# Exploring side-chain swaps in a minibinder for a GST domain protein

The target is the GST N-terminal domain-containing protein of Oikopleura dioica.

Target sequence: MSRSKLLLYGSASSSAARRVRAVLIYKNIEFEEIMIDIAKGDAKYKALVNPMGMVPAVKFPQSDSVLFESLPIMELINELYREKPILPKDPYELARCRQITEIVNSGMFQKPSIFKV

Starting binder: MEEDLEELIEELIEAFEELLKILEEHVNKKVKFSKESLEIIKKAIKNGLFHPYNLIIMYDAKSESKFDEEKWNEILNKIEKLIN

All structures and binding outcomes here are computed predictions, not measurements.

## 1. Pro52 and Glu69

The starting binder, our first template, receives Pro52 to Leu and Glu69 to Lys. The proline rests on target Tyr26 and Ile86, while the glutamate touches target Ala22 and Ile25 and forms a salt bridge with Arg21.

These swaps leave the binder's predicted hold far looser. No reliable pose emerges, and the template stays. Placing lysine beside an arginine may create repulsion, though losing the proline could matter as much.

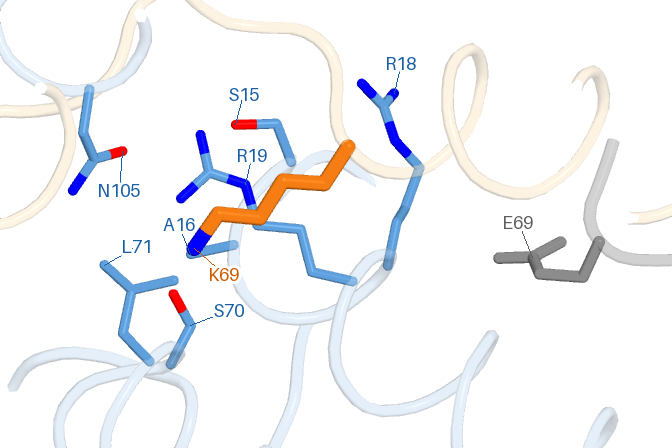
Glu69 to Lys, overlaid on the template's pose, with the old side chain gray, the new one orange and target residues, including Arg18 and Arg19, blue. Each close-up shows one of several predicted models, with close polar atoms joined by dashes; only those that persist from model to model count as bonds in the text.

## 2. Phe16, Asn47, Pro52 and Asn54

This variant combines Phe16 to Trp, Asn47 to Lys, Pro52 to Tyr and Asn54 to Asp. Phe16 touches target Phe109, Pro52 meets target Tyr26 and Ile86, and Asn54 meets target Cys97 and Ile100. Asn47 has no steady partner.

The predicted effect is to weaken binding. The binder cannot be placed reliably, so the cause is unclear, although a bulky ring may fit poorly in the proline's space.

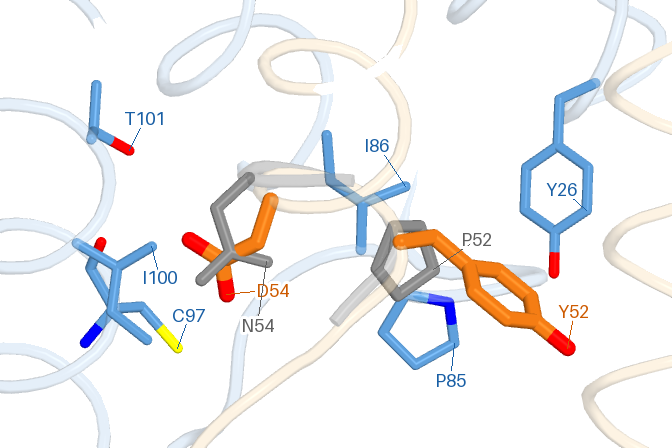
Asn54 to Asp and Pro52 to Tyr, with target Tyr26, Ile86, Cys97 and Ile100.

## 3. Pro52 and Leu76

Pro52 to Val and Leu76 to Ala alter two binder residues that lean on target Tyr26. The proline also touches target Ile86.

The variant is modelled as a severely compromised binder, with no dependable pose. Alanine has less reach than leucine, and valine lacks proline's backbone constraint, so either packing or helix geometry could suffer.

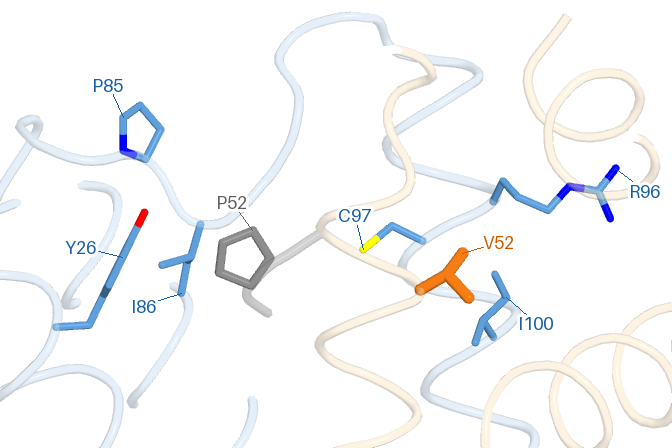
Pro52 to Val, overlaid on the template's pose, with target Tyr26 and Ile86.

## 4. Leu12 and Tyr53

Next come Leu12 to Trp and Tyr53 to Lys. Leu12 touches target Ile100. Tyr53 nestles among target Leu71, Met74, Glu75, Ile86, Leu87, Cys97 and Thr101, hydrogen bonding to Glu75 and, backbone to backbone, to Ile86.

Following these swaps, the complex shows greatly impaired predicted binding, and its arrangement is uncertain. A flexible, charged lysine probably cannot replace an aromatic ring in this largely hydrophobic pocket, though the tryptophan may contribute.

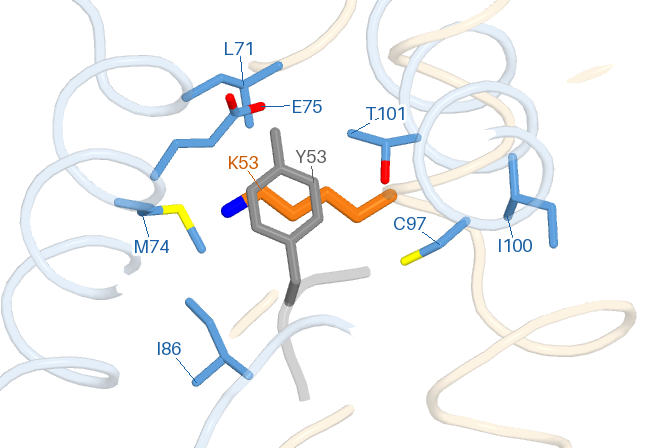
Tyr53 to Lys, overlaid on the template's pose, with target Met74, Glu75 and Ile86.

## 5. Glu18 and Phe67

Glu18 to Asp shortens a binder side chain with no steady contact. Phe67 to Ile changes a loop residue lying against target Arg18 and Ala22.

For predicted binding, the pair is beneficial, and this variant becomes the template. The pose shifts: Ile67 meets target Met108, binder Leu19 and Ile22 reach target Tyr26, and Ile22 also meets target Ile25. Binder Leu12, Ile13 and Asn54 give up packing contacts, while Asp18 remains unengaged. The gain may come from this overall reseating.

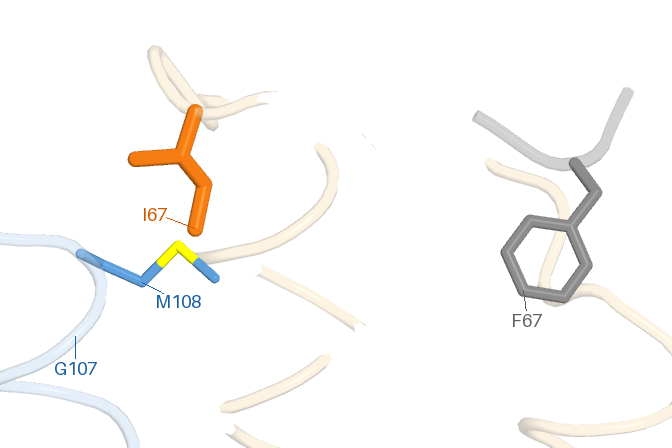
Phe67 to Ile, with the earlier binder laid onto the variant's pose, beside target Gly107 and Met108.

## 6. Pro52, Asn54, Ile67 and Glu80

The swaps are Pro52 to Phe, Asn54 to Asp, Ile67 to Phe and Glu80 to Lys. Pro52 touches target Tyr26 and Ile86, and Ile67 touches target Met108. Asn54 now hydrogen bonds to target Thr101 and the Cys97 backbone. Glu80 has no steady partner.

Given these swaps, the model expects sharply diminished binding. The new residues keep similar neighbours, but Asp54 loses the hydrogen bond to target Cys97. Unlike asparagine, a charged aspartate side chain cannot donate that bond, and burying it may be costly.

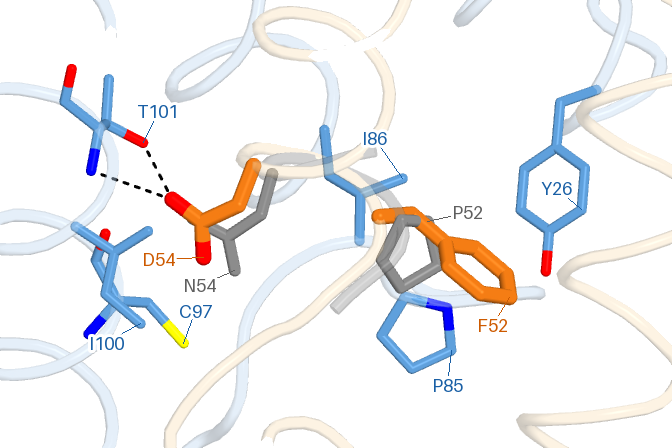
Asn54 to Asp and Pro52 to Phe, with target Tyr26, Ile86, Cys97 and Thr101.

## 7. Leu19, Val27, Ile56 and Leu82

This variant carries Leu19 to Lys, Val27 to Thr, Ile56 to Asp and Leu82 to Ala. Leu19 touches target Tyr26, and Ile56 sits against target Arg19, Val23 and Met74. The other two only graze the target.

The swaps leave the predicted grip much looser than the template's, with no trustworthy pose. Putting charges into two hydrophobic contacts is a plausible cause.

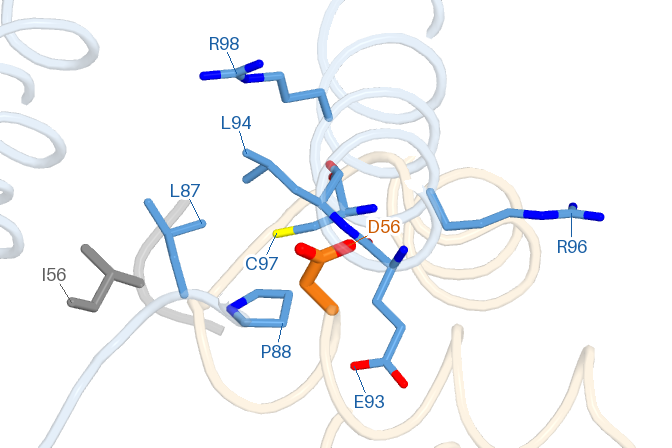
Ile56 to Asp, overlaid on the template's pose, with target Leu87, Pro88 and Cys97.

## 8. Leu19, Ile40, Leu49 and Asn77

Here the swaps are Leu19 to Ile, Ile40 to Val, Leu49 to Ser and Asn77 to Lys. Leu19 touches target Tyr26, and loop residue Leu49 touches target Arg96. The others make no steady contact.

Their computed effect is to strengthen binding, and all four enter the template. Ile19 keeps its partner, while Ser49 only brushes the surface. Binder Leu82 gains packing and a backbone hydrogen bond with target Arg96, although binder Pro52, Tyr53 and Ile56 lose some packing. The smaller serine may let the binder's last helix approach that arginine.

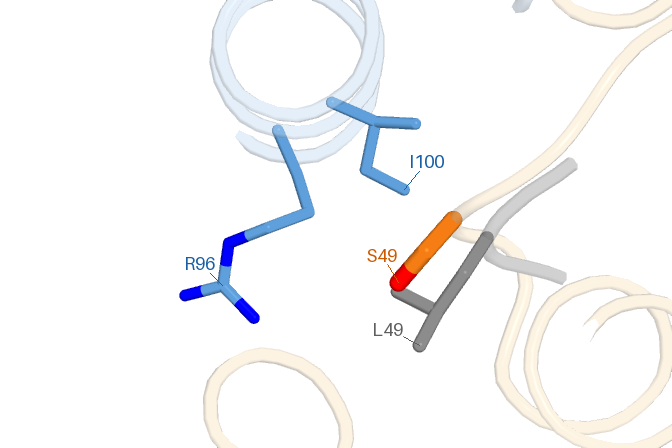
Leu49 to Ser, with target Arg96 and Ile100.

## 9. Ile41 and Ser63

Ile41 to Leu and Ser63 to Ile change two helical positions. Ile41 has no steady contact, and Ser63 skims target Arg18.

The variant behaves as a compromised binder in the prediction. Leu41 stays unengaged and Ile63 hardly reaches the same arginine, so the contacts do not explain the loss.

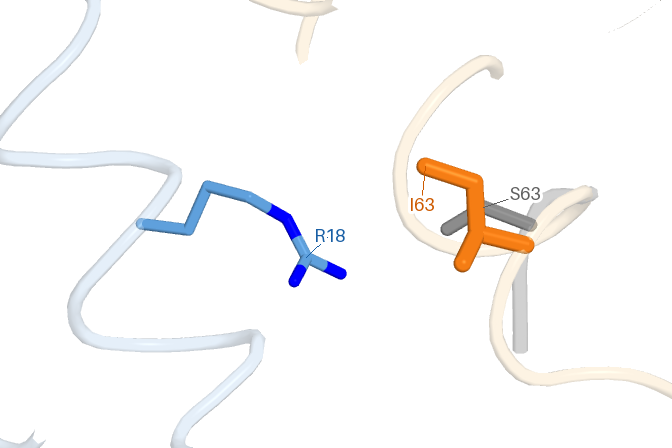
Ser63 to Ile, with target Arg18.

## 10. Ile22, Pro52 and Asn54

Ile22 to Val joins Pro52 to Phe and Asn54 to Asp. Binder Ile22 covers target Ala22, Ile25 and Tyr26, Pro52 touches target Ile86, and Asn54 bonds to target Cys97 and Thr101.

After these swaps, the modelled complex shows badly impaired binding. Val22 retains only target Ile25, Asp54 again loses the bond to the target's Cys97 backbone, and binder Glu64 loses its salt bridge with target Arg18. The two swaps shared with variant 6 are likely culprits, but cannot be separated.

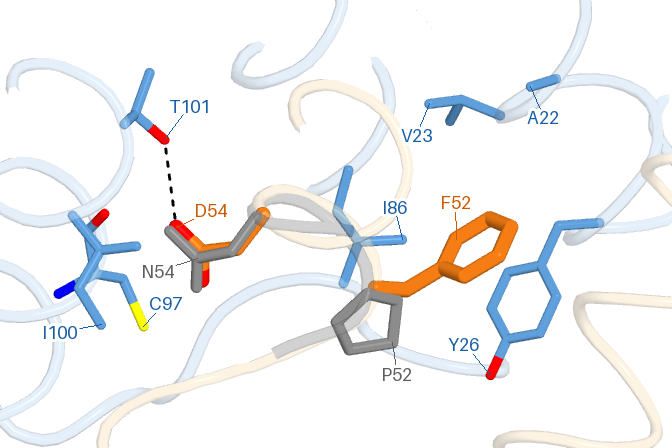
Asn54 to Asp and Pro52 to Phe, with target Tyr26, Ile86, Cys97 and Ile100.

## 11. Asp18, Val27, Val40 and Ile67

This variant makes Asp18 to Glu, Val27 to Gly, Val40 to Ile and Ile67 to Leu. Asp18 now touches target Tyr26, Val27 touches target Arg18, and Ile67 grazes target Gly107 and Met108. Val40 has no steady partner.

As far as predicted binding goes, the set is about neutral, so the template stays. Glu18 adds a salt bridge with target Lys84 and Leu67 settles on target Met108, while Gly27 nearly loses contact. These changes may cancel, or simply matter little.

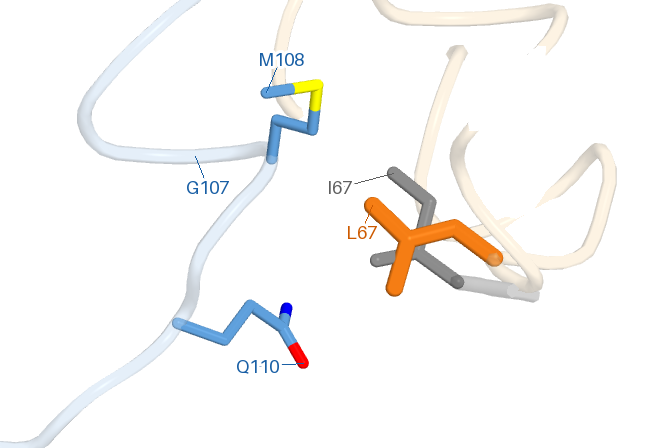
Ile67 to Leu, with target Gly107, Met108 and Gln110.

## 12. Tyr53, Ile56, Met58 and Ala61

The binder's fourth helix receives Tyr53 to Ala, Ile56 to Lys, Met58 to Trp and Ala61 to Gln. Tyr53 fills its pocket beside target Glu75, and Ile56 touches target Arg19 and Met74. Met58 brushes target Val104, and Ala61 meets target Met108.

With these swaps, binding is expected to be greatly diminished, and no credible pose results. Alanine would leave the tyrosine's pocket empty, and Lys56 may be repelled by target Arg19.

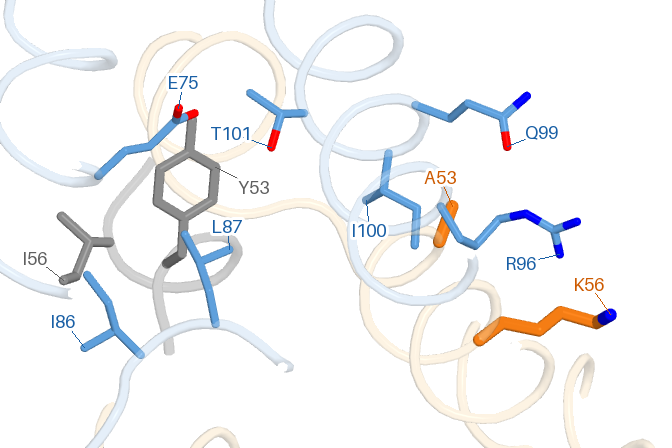
Tyr53 to Ala and Ile56 to Lys, overlaid on the template's pose, with target Glu75, Ile86 and Thr101.

## 13. Phe50, Ile56, Glu64 and Ile67

The swaps are Phe50 to Trp, Ile56 to Val, Glu64 to Lys and Ile67 to Ser. Phe50 touches target Ile100, and Ile56 touches target Arg19 and Met74. Glu64 meets target Ser15 and pairs with Arg18, while Ile67 skims target Gly107 and Met108.

Together they leave the computed hold far looser. Trp50 and Val56 keep their partners, and Ser67 loses contact. Lys64 touches target Ser15 and Phe109, but neither it nor binder Asp60 forms a salt bridge with target Arg18. Losing this charge pairing is a likely cause.

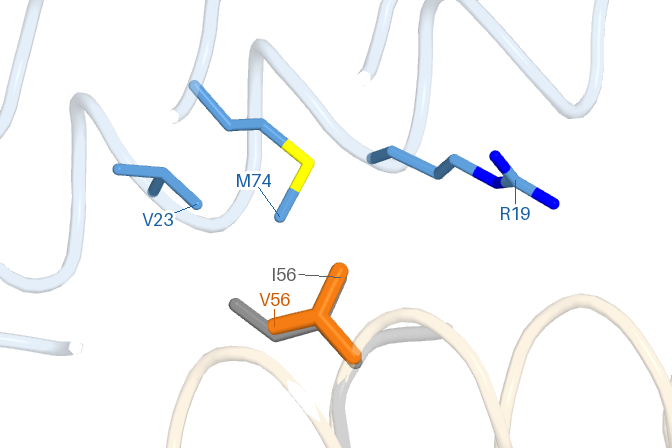
Ile56 to Val, with target Arg19, Val23 and Met74.

## 14. Ser49 and Ile75

Ser49 to Val alters a loop residue that grazes target Arg96, Cys97 and Ile100. Ile75 to Leu alters a helical residue resting on target Val104 and Gly107.

What these swaps do to predicted binding is weaken it. Val49 presses against target Arg96 and Ile100, Leu75 meets target Ile103 and Val104, and binder Asn54 loses its packing against target Cys97. As variant 8 also suggests, bulk at position 49 may disturb neighbouring contacts even while adding its own.

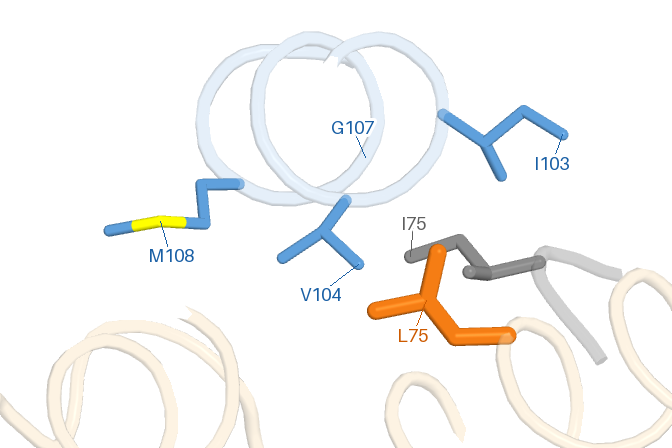
Ile75 to Leu, with target Ile103, Val104, Gly107 and Met108.

## 15. Ile19, Pro52, Ile57 and Ile67

This variant combines Ile19 to Leu, Pro52 to Tyr, Ile57 to Gly and Ile67 to Phe. Ile19 touches target Tyr26, Pro52 target Ile86, and Ile57 target Leu71 and Thr101. Ile67 makes only glancing contact.

It is predicted to be a heavily compromised binder, without a settled pose. Glycine removes a packing side chain and tends to destabilize helices, which may compound the loss of the proline.

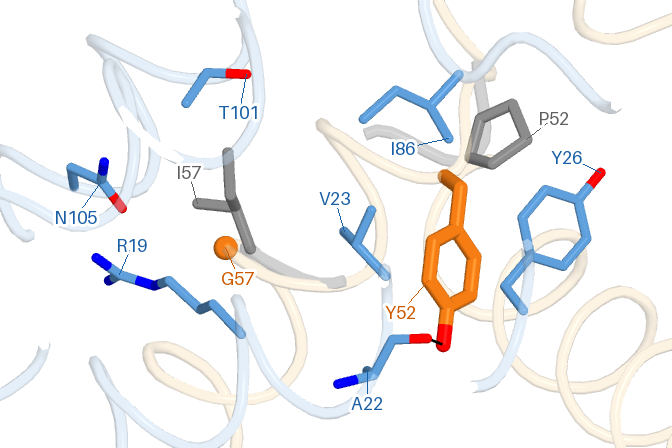
Pro52 to Tyr and Ile57 to Gly, overlaid on the template's pose, with target Arg19, Tyr26, Ile86 and Thr101.

## 16. Ile9, Lys30 and Ser37

Ile9 to Pro and Lys30 to Gly fall in binder loops, and Ser37 to Glu falls in a helix. None of the old residues steadily touches the target.

Following these swaps, the complex shows improved predicted binding, and the variant becomes the template. The new residues make no steady contacts either, although binder Ile57 now reaches target Val104. Proline and glycine might favor useful loop shapes, but the contacts alone do not establish why.

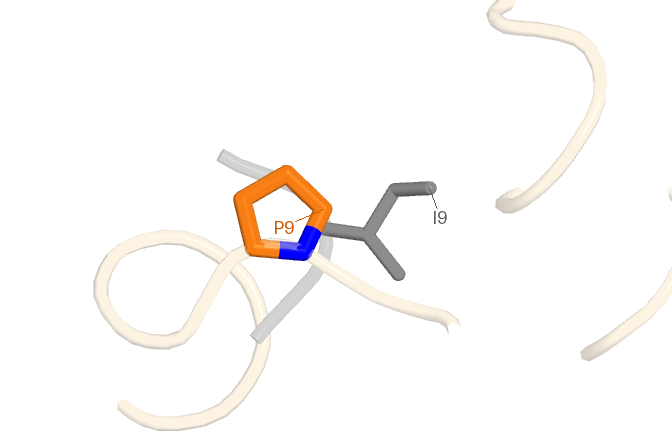
Ile9 to Pro, with no target residue close enough to draw.

## 17. Ala15, Ser49, Ile56 and Ile57

The swaps are Ala15 to Gly, Ser49 to Tyr, Ile56 to Arg and Ile57 to Tyr. Ala15 brushes target Tyr26, and Ser49 now rests on target Arg96. Between them, the isoleucines cover target Arg19, Leu71, Met74, Thr101 and Val104.

Given this set, the model expects much diminished binding and finds no reliable placement. Arg56 may repel target Arg19, and either tyrosine could crowd the interface.

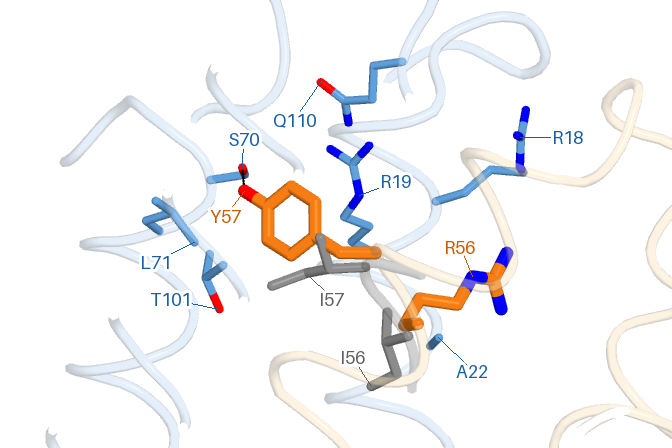
Ile57 to Tyr and Ile56 to Arg, overlaid on the template's pose, with target Arg18, Arg19, Leu71 and Thr101.

## 18. Ile57 and Lys71

Ile57 to Met changes the residue touching target Arg19, Leu71, Thr101 and Val104. Lys71 to Arg changes a binder residue lying on target Gly107.

For computed binding, the pair is roughly neutral, and the template stays. Met57 keeps all those partners except Val104, suggesting that a flexible hydrophobic chain fits here. Arg71 retains its contact and approaches target Lys111, where like charges may offset the added packing.

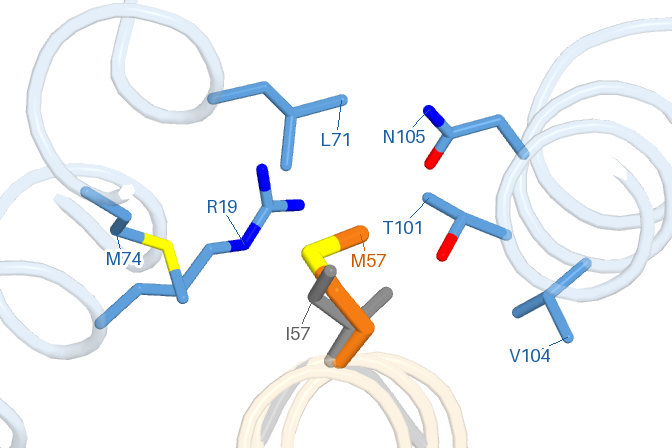
Ile57 to Met, with target Arg19, Leu71, Thr101 and Val104.

## The resulting design

Variant 16, which inherits the swaps of variants 5 and 8, is the best overall and is predicted to bind far better than the start.

Final binder: MEEDLEELPEELIEAFEDILKILEEHVNKGVKFSKEELEVIKKAIKNGSFHPYNLIIMYDAKSESKIDEEKWNEILKKIEKLIN

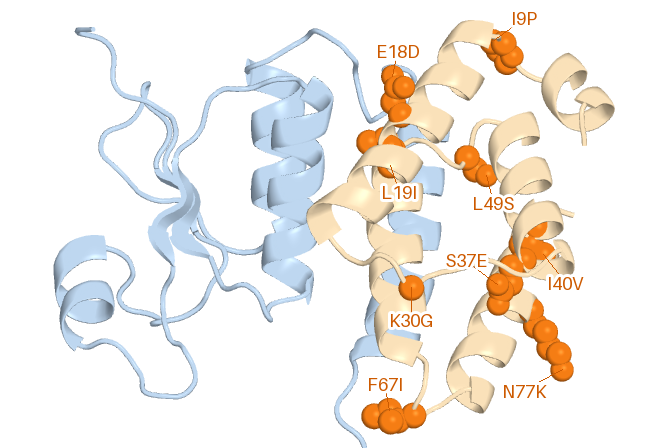
The whole final complex, with the target pale blue, the binder pale orange and side chains that differ from the start as orange spheres.

## What this target wants from a binder

The predictions favor an interface built on the binder's fourth helix. Compact Pro52 rests on target Ile86, aromatic Tyr53 fills a pocket and bonds to target Glu75, and the neutral amide of Asn54 bonds to target Cys97 and Thr101. Positions 56 and 57 suit medium-sized hydrophobic side chains, with methionine apparently tolerated at 57. Acidic Asp60 and Glu64 complement the target's Arg18 and Arg19 patch.

Around this core, the favored design lays binder Ile19 and Ile22 against target Tyr26, and keeps position 49 small. Binder Phe50, Trp72, Ile75, Ile79 and Leu82 offer hydrophobic surfaces to the target helix spanning Arg96 to Met108. Swaps away from the interface can also improve predicted binding.

The predictions disfavor replacing binder Pro52 or Tyr53, putting charge at 54 or 56, using glycine or a large ring at 57, and reversing the charge at 64. Because every variant combines swaps, each of these preferences remains an inference.